Q: What surface of the target does this nanobody cover?

A: The target is a DUF5615 domain-containing protein. The nanobody covers a short strand, hydrophobic patches on the helices around it, and nearby loops carrying charged residues.

Q: Here are the sequences, each numbered sequentially, without an antibody numbering scheme.

Target: MKLLLDENLEAAILRGLLRLSPGLDVVRVVDVGLAGAPDQAVLAWAAEQGRVVVSRDRATMSLEAARRIESGEPMPGLLLIRRRASVGEVLRALELILACAQEGELEGVIEYIPF

Starting nanobody: QVQLVETGGGLVQPGGSLRLSCTASGFIFRRFRMYWVRQAPGKGLEWLSGINFLGIPTSYARSVKGRFTISRDNAKNTLYLQMNSLQPDDTAVYFCVKDNPYSPDEDGLDYWGQGTQVTVSS

In silico complex, binder last:
């Protein structure tokens, strides 16, 4: 599973992910030249790369993901962090997803974490 | 068109068990979180539990924790609620509910079934 972390995420999430899964293919929006990019561009790039997006942006990101799904465009997955989730809760949820989800299983999925 | 059809309700004695089923159609079932919600006579809605796309349950309502188990079978587009050790206070209409992941609310409830009556009495 490949991840794309939206620019609003705590740096501790990336550090925790790499500690839990050192070989994880994870990048940040800010590190791939998409800082400040509209949600449409972030989701389009993620789809081209086969990446599941992790974000706190519940409103606009989910609407654009829904638009892609409804039009039949690729949407490898969107994981939305709940407003009050701690870093620890987020990392536990991501660890479970990484352990349990099969390749492609998040296609067309929009899901809040923690569960 | 989204449809949720609950079955398995009925009359049961205290201490008994029932399994509710909810058959879903009109959407790609495996992609959505699903919920069970109930409404007892004269009371508001009570959220019992949800289950995510991986089949992992949320926390259960305190009133049913340890007695009720939510599960799903994505191949059959079916959500289940196993209810054990039923008591008169469990008498309610039980609703199957599909999540609205497009809502700005984290736990948006989108489509509801018509519900199935569970009655627990001697």
């Amino acid at each position: 599973m490949k991840l794309l972390l939206d620019e609003n995420l705590e740096a501790a999430i990336l550090r925790g992910l790499l500690r839990l899964s050192p070989g994880l293919d994870v990048v940040r929006v800010v590190d791939v030249g998409l800082a400040g990019a509209p949600d449409q561009a972030v989701l389009a790039w993620a789809a081209e790369q086969g990446r599941v997006v992790v974000s706190r942006d519940r409103a606009t990101m989910s609407l654009e993901a829904a638009r892609r799904i409804e039009s039949g465009e690729p949407m490898p997955g969107l994981l939305l962090i709940r407003r009050r989730a701690s870093v620890g809760e987020v990392l536990r949820a991501l660890e479970l997803i990484l352990a349990c989800a099969q390749e492609g299983e998040l296609e067309g999925v929009i899901e809040y974490i923690p569960f | 068109q989204v449809q949720l059809v609950e079955t398995g309700g009925g009359l049961v004695q205290p201490g008994g068990s029932l399994r509710l089923s909810c058959t879903a159609s009109g959407f790609i079932f495996r992609r959505f979180r699903m919920y069970w919600v109930r409404q007892a006579p004269g009371k508001g809605l009570e959220w019992l539990s949800g289950i995510n796309f991986l089949g992992i349950p949320t926390s259960y309502a305190r009133s049913v924790k340890g007695r009720f188990t939510i599960s799903r079978d994505n191949a059959k587009n079916t959500l289940y609620l196993q209810m054990n050790s039923l008591q008169p206070d469990d008498t309610a209409v039980y609703f199957c509910v599909k999540d609205n992941p497009y809502s700005p609310d984290e736990d948006g409830l989108d489509y509801w079934g018509q519900g199935t009556q569970v009655t627990v009495s001697s």

What is the evidence for each comparison?

A: Structures and changes in binding alike are computed predictions, with no laboratory measurement behind them.

Q: What does N to Y at position 52, in the binder's CDR2, do?

A: It gives a large predicted loss. N52 rests against target F115, and with tyrosine the nanobody has no reliable placement. The ring may be too bulky here. The starting design remains the current lead.

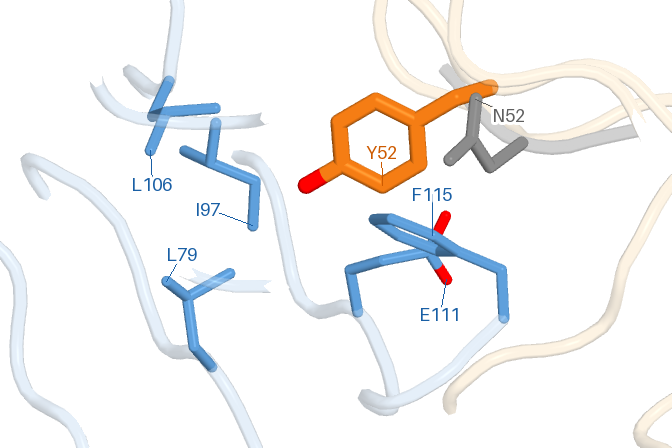
N to Y at position 52 near target I97, E111 and F115, with the old side chain gray, the new one orange and target residues blue. These views use one predicted model apiece and draw its polar contacts as dashes; a bond that most other predictions lack is treated as absent in the text.

Q: And D to N at position 99, in CDR3?

A: A large predicted gain makes this candidate the current lead. D99 sits near target E111, another negative charge, while asparagine makes no lasting target contact. The benefit probably comes from removing repulsion with little change in size.

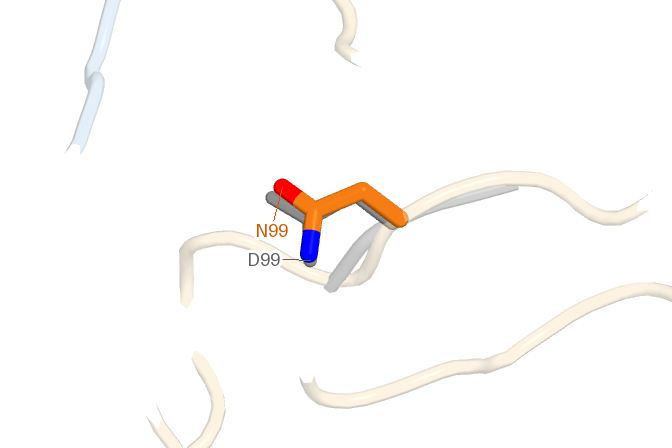
D to N at position 99, with no target residue close enough to draw.

Q: How about R to W at position 33, in CDR1?

A: The predicted loss is large. R33 forms a salt bridge with target E111, despite lying near the positive target R82. Tryptophan removes that charge pairing and adds bulk, and the modelled complex becomes uncertain.

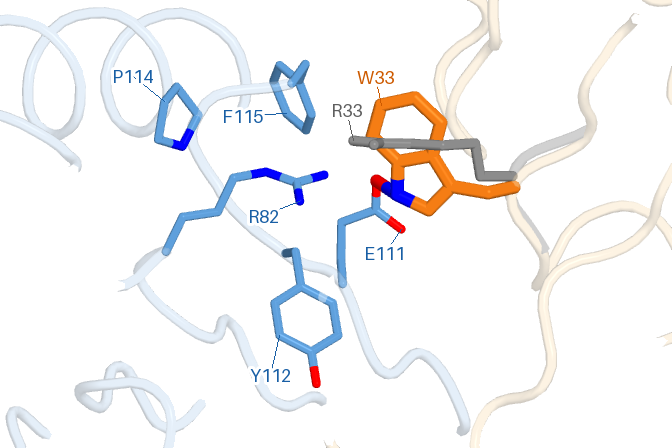
R to W at position 33, near target R82, E111 and Y112.

Q: What if N to F at position 52 comes with S to Q at position 103, in CDR3?

A: Together they bring a large predicted loss. N52 meets target F115 and S103 only grazes target Y112; their replacements cannot be placed with confidence. A ring at 52 is again suspect, though the two effects are not separated.

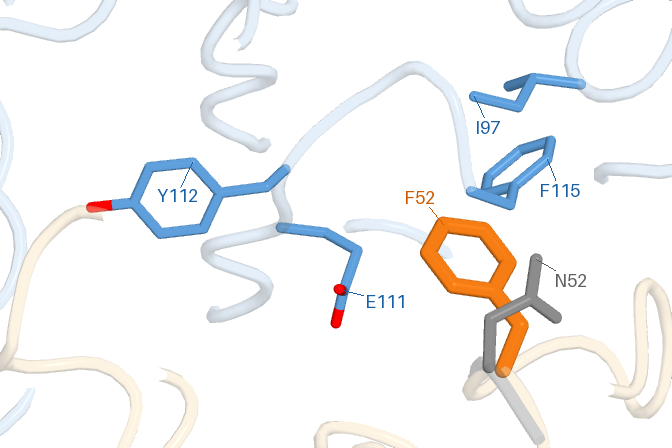
N to F at position 52, near target I97, E111 and F115.

Q: What happens with R to T at position 31, in CDR1?

A: That is a predicted loss. Threonine still lies against target G108 and V109, but arginine's hydrogen bond to the backbone of target E107 disappears, probably because the shorter side chain cannot reach.

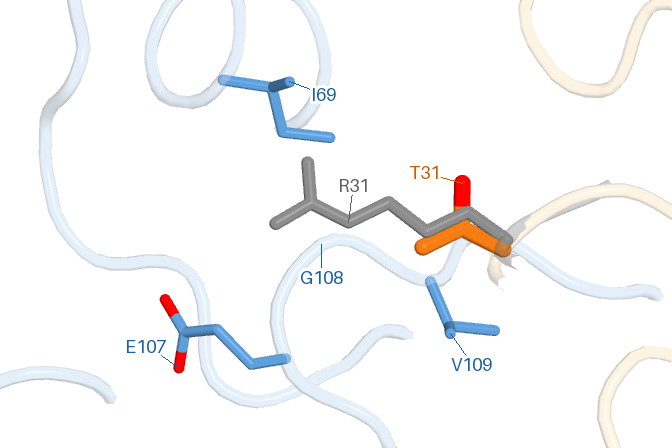
R to T at position 31, near target E107, G108 and V109.

Q: And E to A at position 106, in CDR3?

A: A loss is predicted. The binder's glutamate forms a salt bridge with target R82, hydrogen-bonds to the backbone of target R83 and touches target Y112. Alanine retains only the Y112 contact, suggesting that the carboxylate matters.

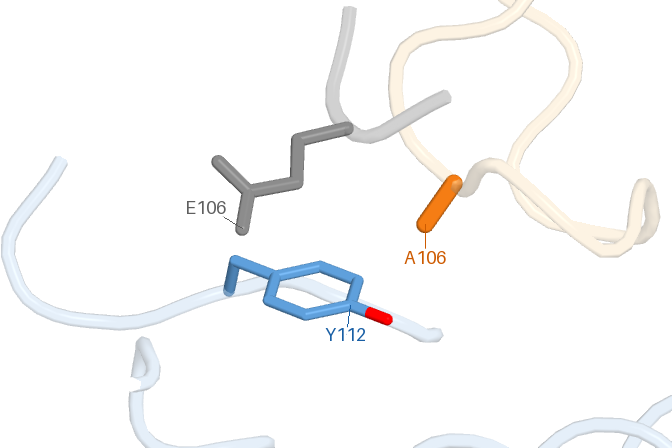
E to A at position 106 beside target Y112, with the old binder laid onto the new pose.

Q: How does R to S at position 33 fare?

A: It shows a large predicted loss. Serine hydrogen-bonds to target E111, but this neutral contact apparently cannot replace arginine's salt bridge.

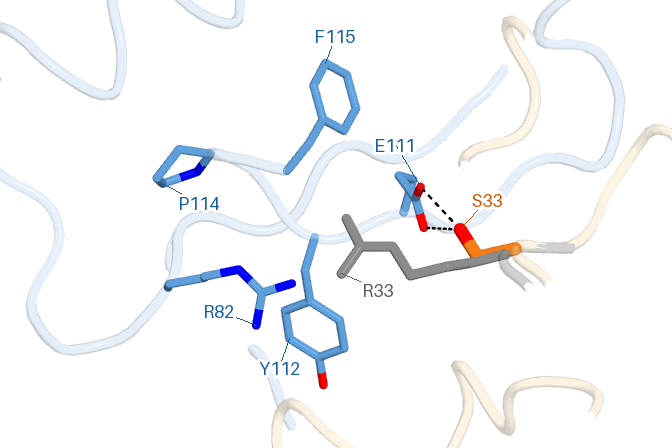
R to S at position 33, near target R82, E111 and F115.

Q: And R to L at position 33?

A: This too is a large predicted loss, with no dependable binding arrangement. Leucine offers target E111 no polar partner. Since aromatic, small polar and aliphatic replacements all lose, arginine's charge and reach seem important.

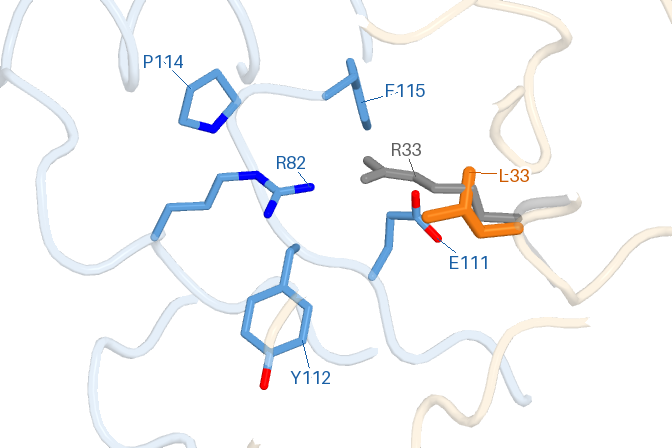
R to L at position 33, near target R82, E111 and F115.

Q: What about N to P at position 52?

A: This is a predicted gain, and the candidate becomes the current lead. Proline keeps the contact with target F115, which binder F53 and P57 now touch too. Its compact, rigid ring may shape CDR2 around that aromatic side chain.

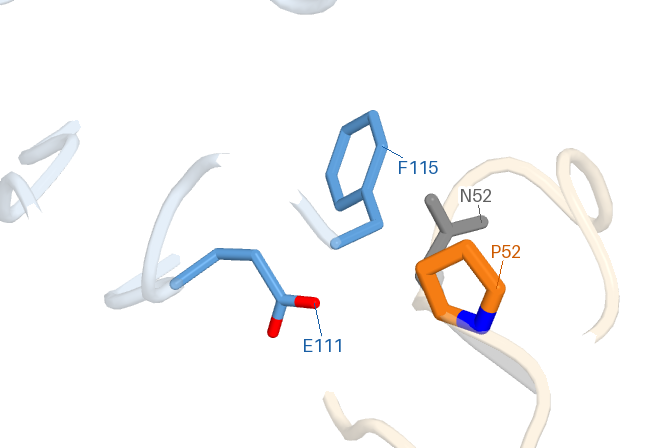
N to P at position 52, beside target E111 and F115.

Q: What follows from P to M at position 52?

A: A large predicted loss follows. Methionine reaches target E111 as well as F115, and contacts appear with target E105 and R58. However, binder F53, L54 and I56 lose touch with target F115, I97 and L96, respectively. A larger residue here seems to disturb the loop's hydrophobic fit.

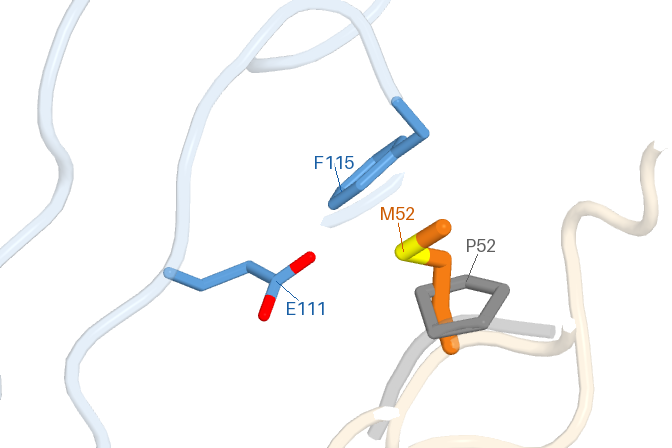
P to M at position 52, beside target E111 and F115.

Q: And D to Q at position 107, in CDR3?

A: The mutation gives a predicted loss. Aspartate forms a salt bridge with target R82, whereas neutral glutamine finds no stable partner. The negative charge appears useful here.

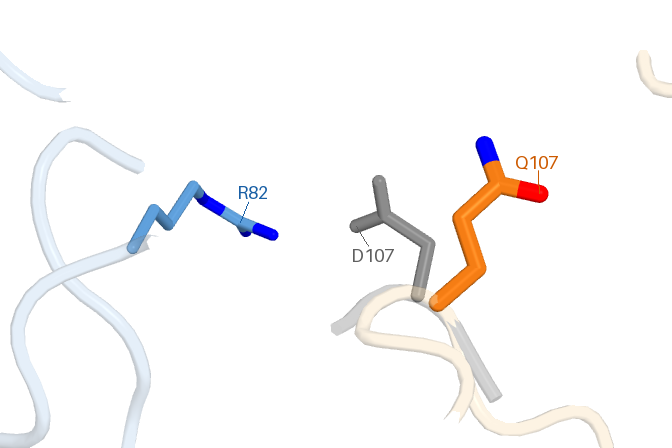
D to Q at position 107, near target R82.

Q: Suppose R to N at position 33 is paired with F to W at position 53, in CDR2?

A: The pair produces a large predicted loss and no trustworthy pose. Asparagine cannot keep the salt bridge to target E111, and tryptophan may crowd the site F53 fills among target L106, V109, E111 and F115. Either mutation could be responsible.

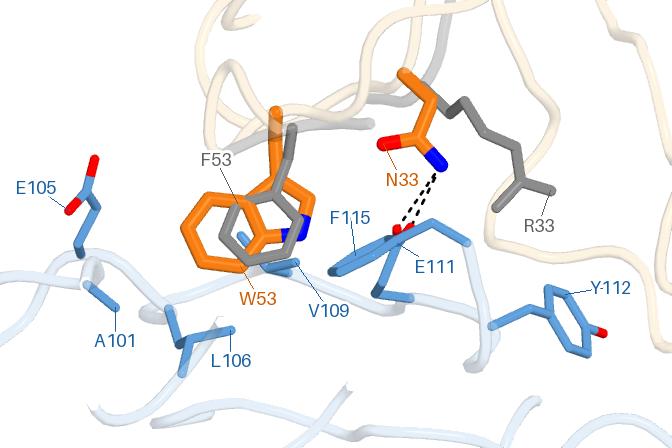
R to N at position 33 and F to W at position 53, near target L106, V109, E111 and F115.

Q: What about Y to M at position 102 with L to M at position 109, both in CDR3?

A: They give a predicted gain, and both enter the current lead. Y102 touches target A66 and I110; M102 lies along the target helix at S62, L63 and A66, where a flexible hydrophobic chain may fit better. Binder I56 also gains target C100, and the backbone of binder P104 hydrogen-bonds to target R58. Binder position 109 has no persistent target contact before or after, but neither mutation can be credited alone.

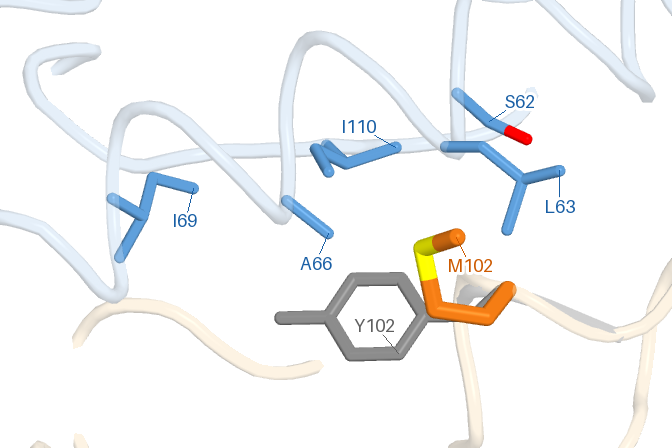
Y to M at position 102, near target S62, L63, A66 and I110.

Q: How does L to E at position 54, in CDR2, turn out?

A: It comes out as a large predicted loss. Leucine sits against target I97, C100 and A101, and the glutamate candidate has no convincing placement. Burying a charge on that nonpolar helix face is probably costly.

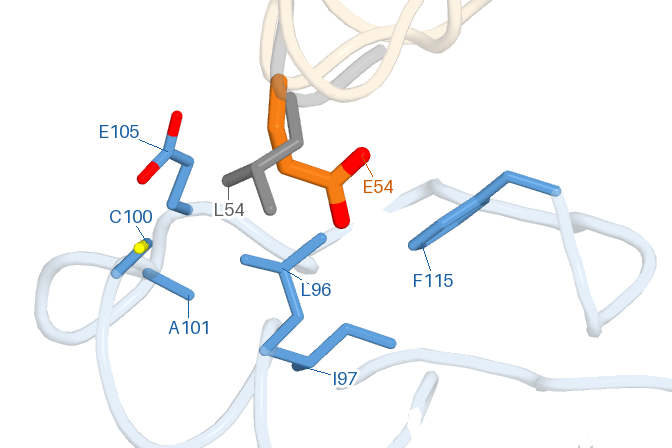
L to E at position 54 near target I97, C100 and A101, with the variant laid onto the earlier design's pose.

Q: And F to Y at position 53?

A: The predicted loss is large. Tyrosine touches the same target residues, L106, V109, E111 and F115, so the contacts do not explain it. One possibility is that the added hydroxyl is poorly accommodated in a mostly hydrophobic site.

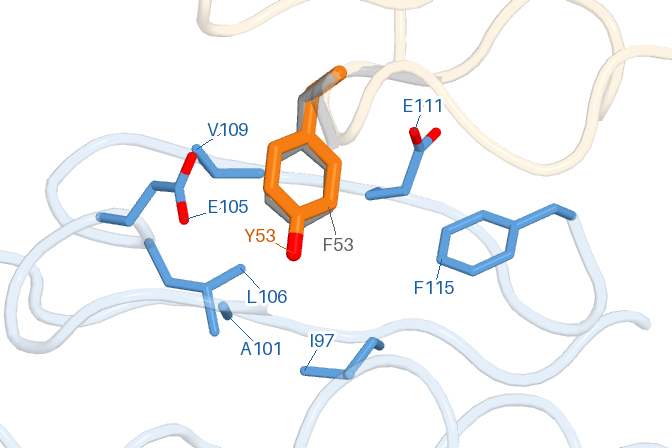
F to Y at position 53, among target L106, V109, E111 and F115.

Q: What does L to H at position 54 do?

A: It brings a predicted loss. Histidine touches target C100 and hydrogen-bonds to its backbone and to target E105, but gives up leucine's contacts with target I97 and A101. The polar bonds apparently fail to repay the lost packing.

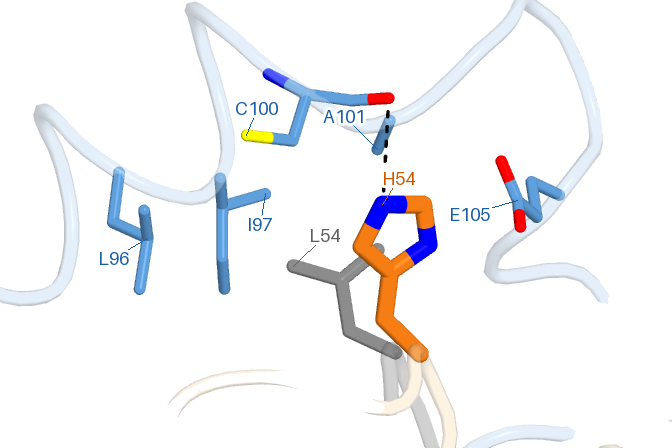
L to H at position 54, near target I97, C100, A101 and E105.

Q: And E to W at position 106?

A: A large loss is predicted. In the current lead, this glutamate forms salt bridges with target R58 and R82 and bonds to the backbone of target R83. Tryptophan holds no steady contact. Binder P104 shifts from target R58 to R82 and Y112, while binder I56 and M102 lose target C100 and A66, respectively, suggesting a wider disturbance.

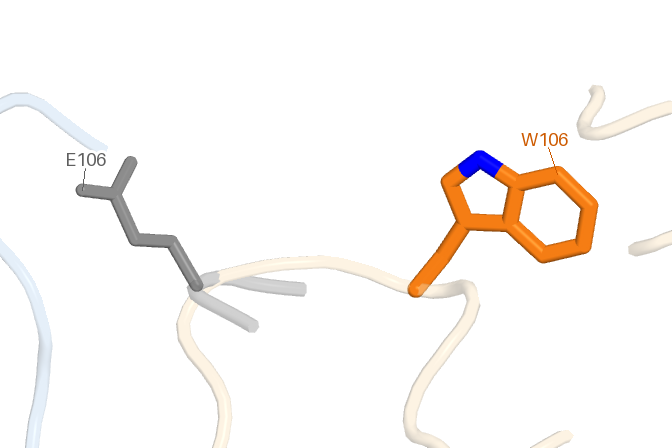
E to W at position 106, with the old binder laid onto the new pose and no target residue close enough to draw.

Q: What about F to Y at position 53 with M to Q at position 102?

A: This candidate shows a large predicted loss. Y53 keeps phenylalanine's neighbours and adds a backbone hydrogen bond to target E111, but Q102 retains only target A66, dropping S62 and L63. Binder L54 and I56 also lose target I97 and C100, respectively. Tyrosine alone already gives a large predicted loss, so glutamine's share is unclear.

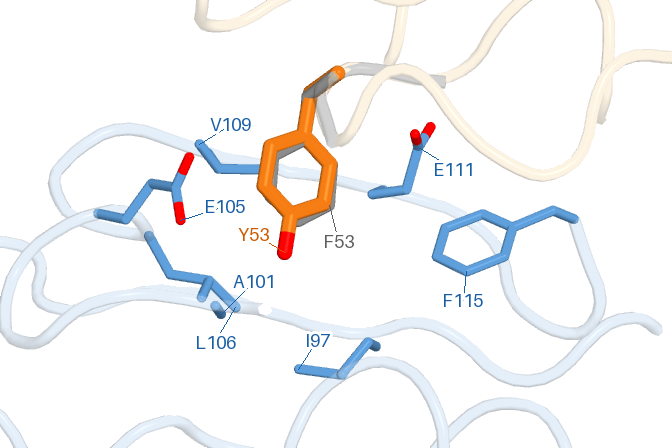
F to Y at position 53 in the paired candidate, among target L106, V109, E111 and F115.

Q: Which candidate ranks best overall?

A: The one carrying D to N at position 99, N to P at position 52, Y to M at position 102 and L to M at position 109. It shows a large predicted gain over the start, with a confidently modelled interface.

Its sequence: QVQLVETGGGLVQPGGSLRLSCTASGFIFRRFRMYWVRQAPGKGLEWLSGIPFLGIPTSYARSVKGRFTISRDNAKNTLYLQMNSLQPDDTAVYFCVKNNPMSPDEDGMDYWGQGTQVTVSS

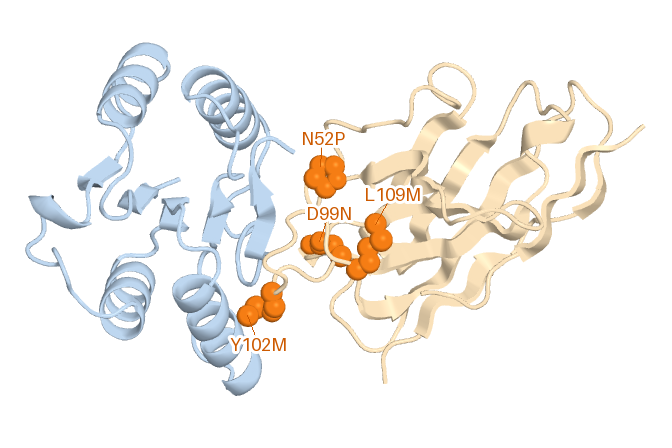
The whole final complex, with the target pale blue, the binder pale orange and side chains that differ from the start as orange spheres.

Q: What does this target want from a binder?

A: The predictions favor matched charges around a closely fitted hydrophobic patch. On the binder, that means arginine at 33 for target E111, neutral asparagine at 99, glutamate at 106 for target R58 and R82, and aspartate at 107 for target R82. Arginine at 31 supplies the reach to bond with the target's backbone.

In CDR2, they favor compact proline at 52 against target F115, phenylalanine at 53 and leucine at 54 on the neighbouring nonpolar surface. Methionine at 102 suits the helix around target L63, at least alongside methionine at binder position 109. They argue against bulk at 52, a hydroxyl on the ring at 53, polar or charged residues at 54, an acid at 99, and any replacement that gives up the salt bridges.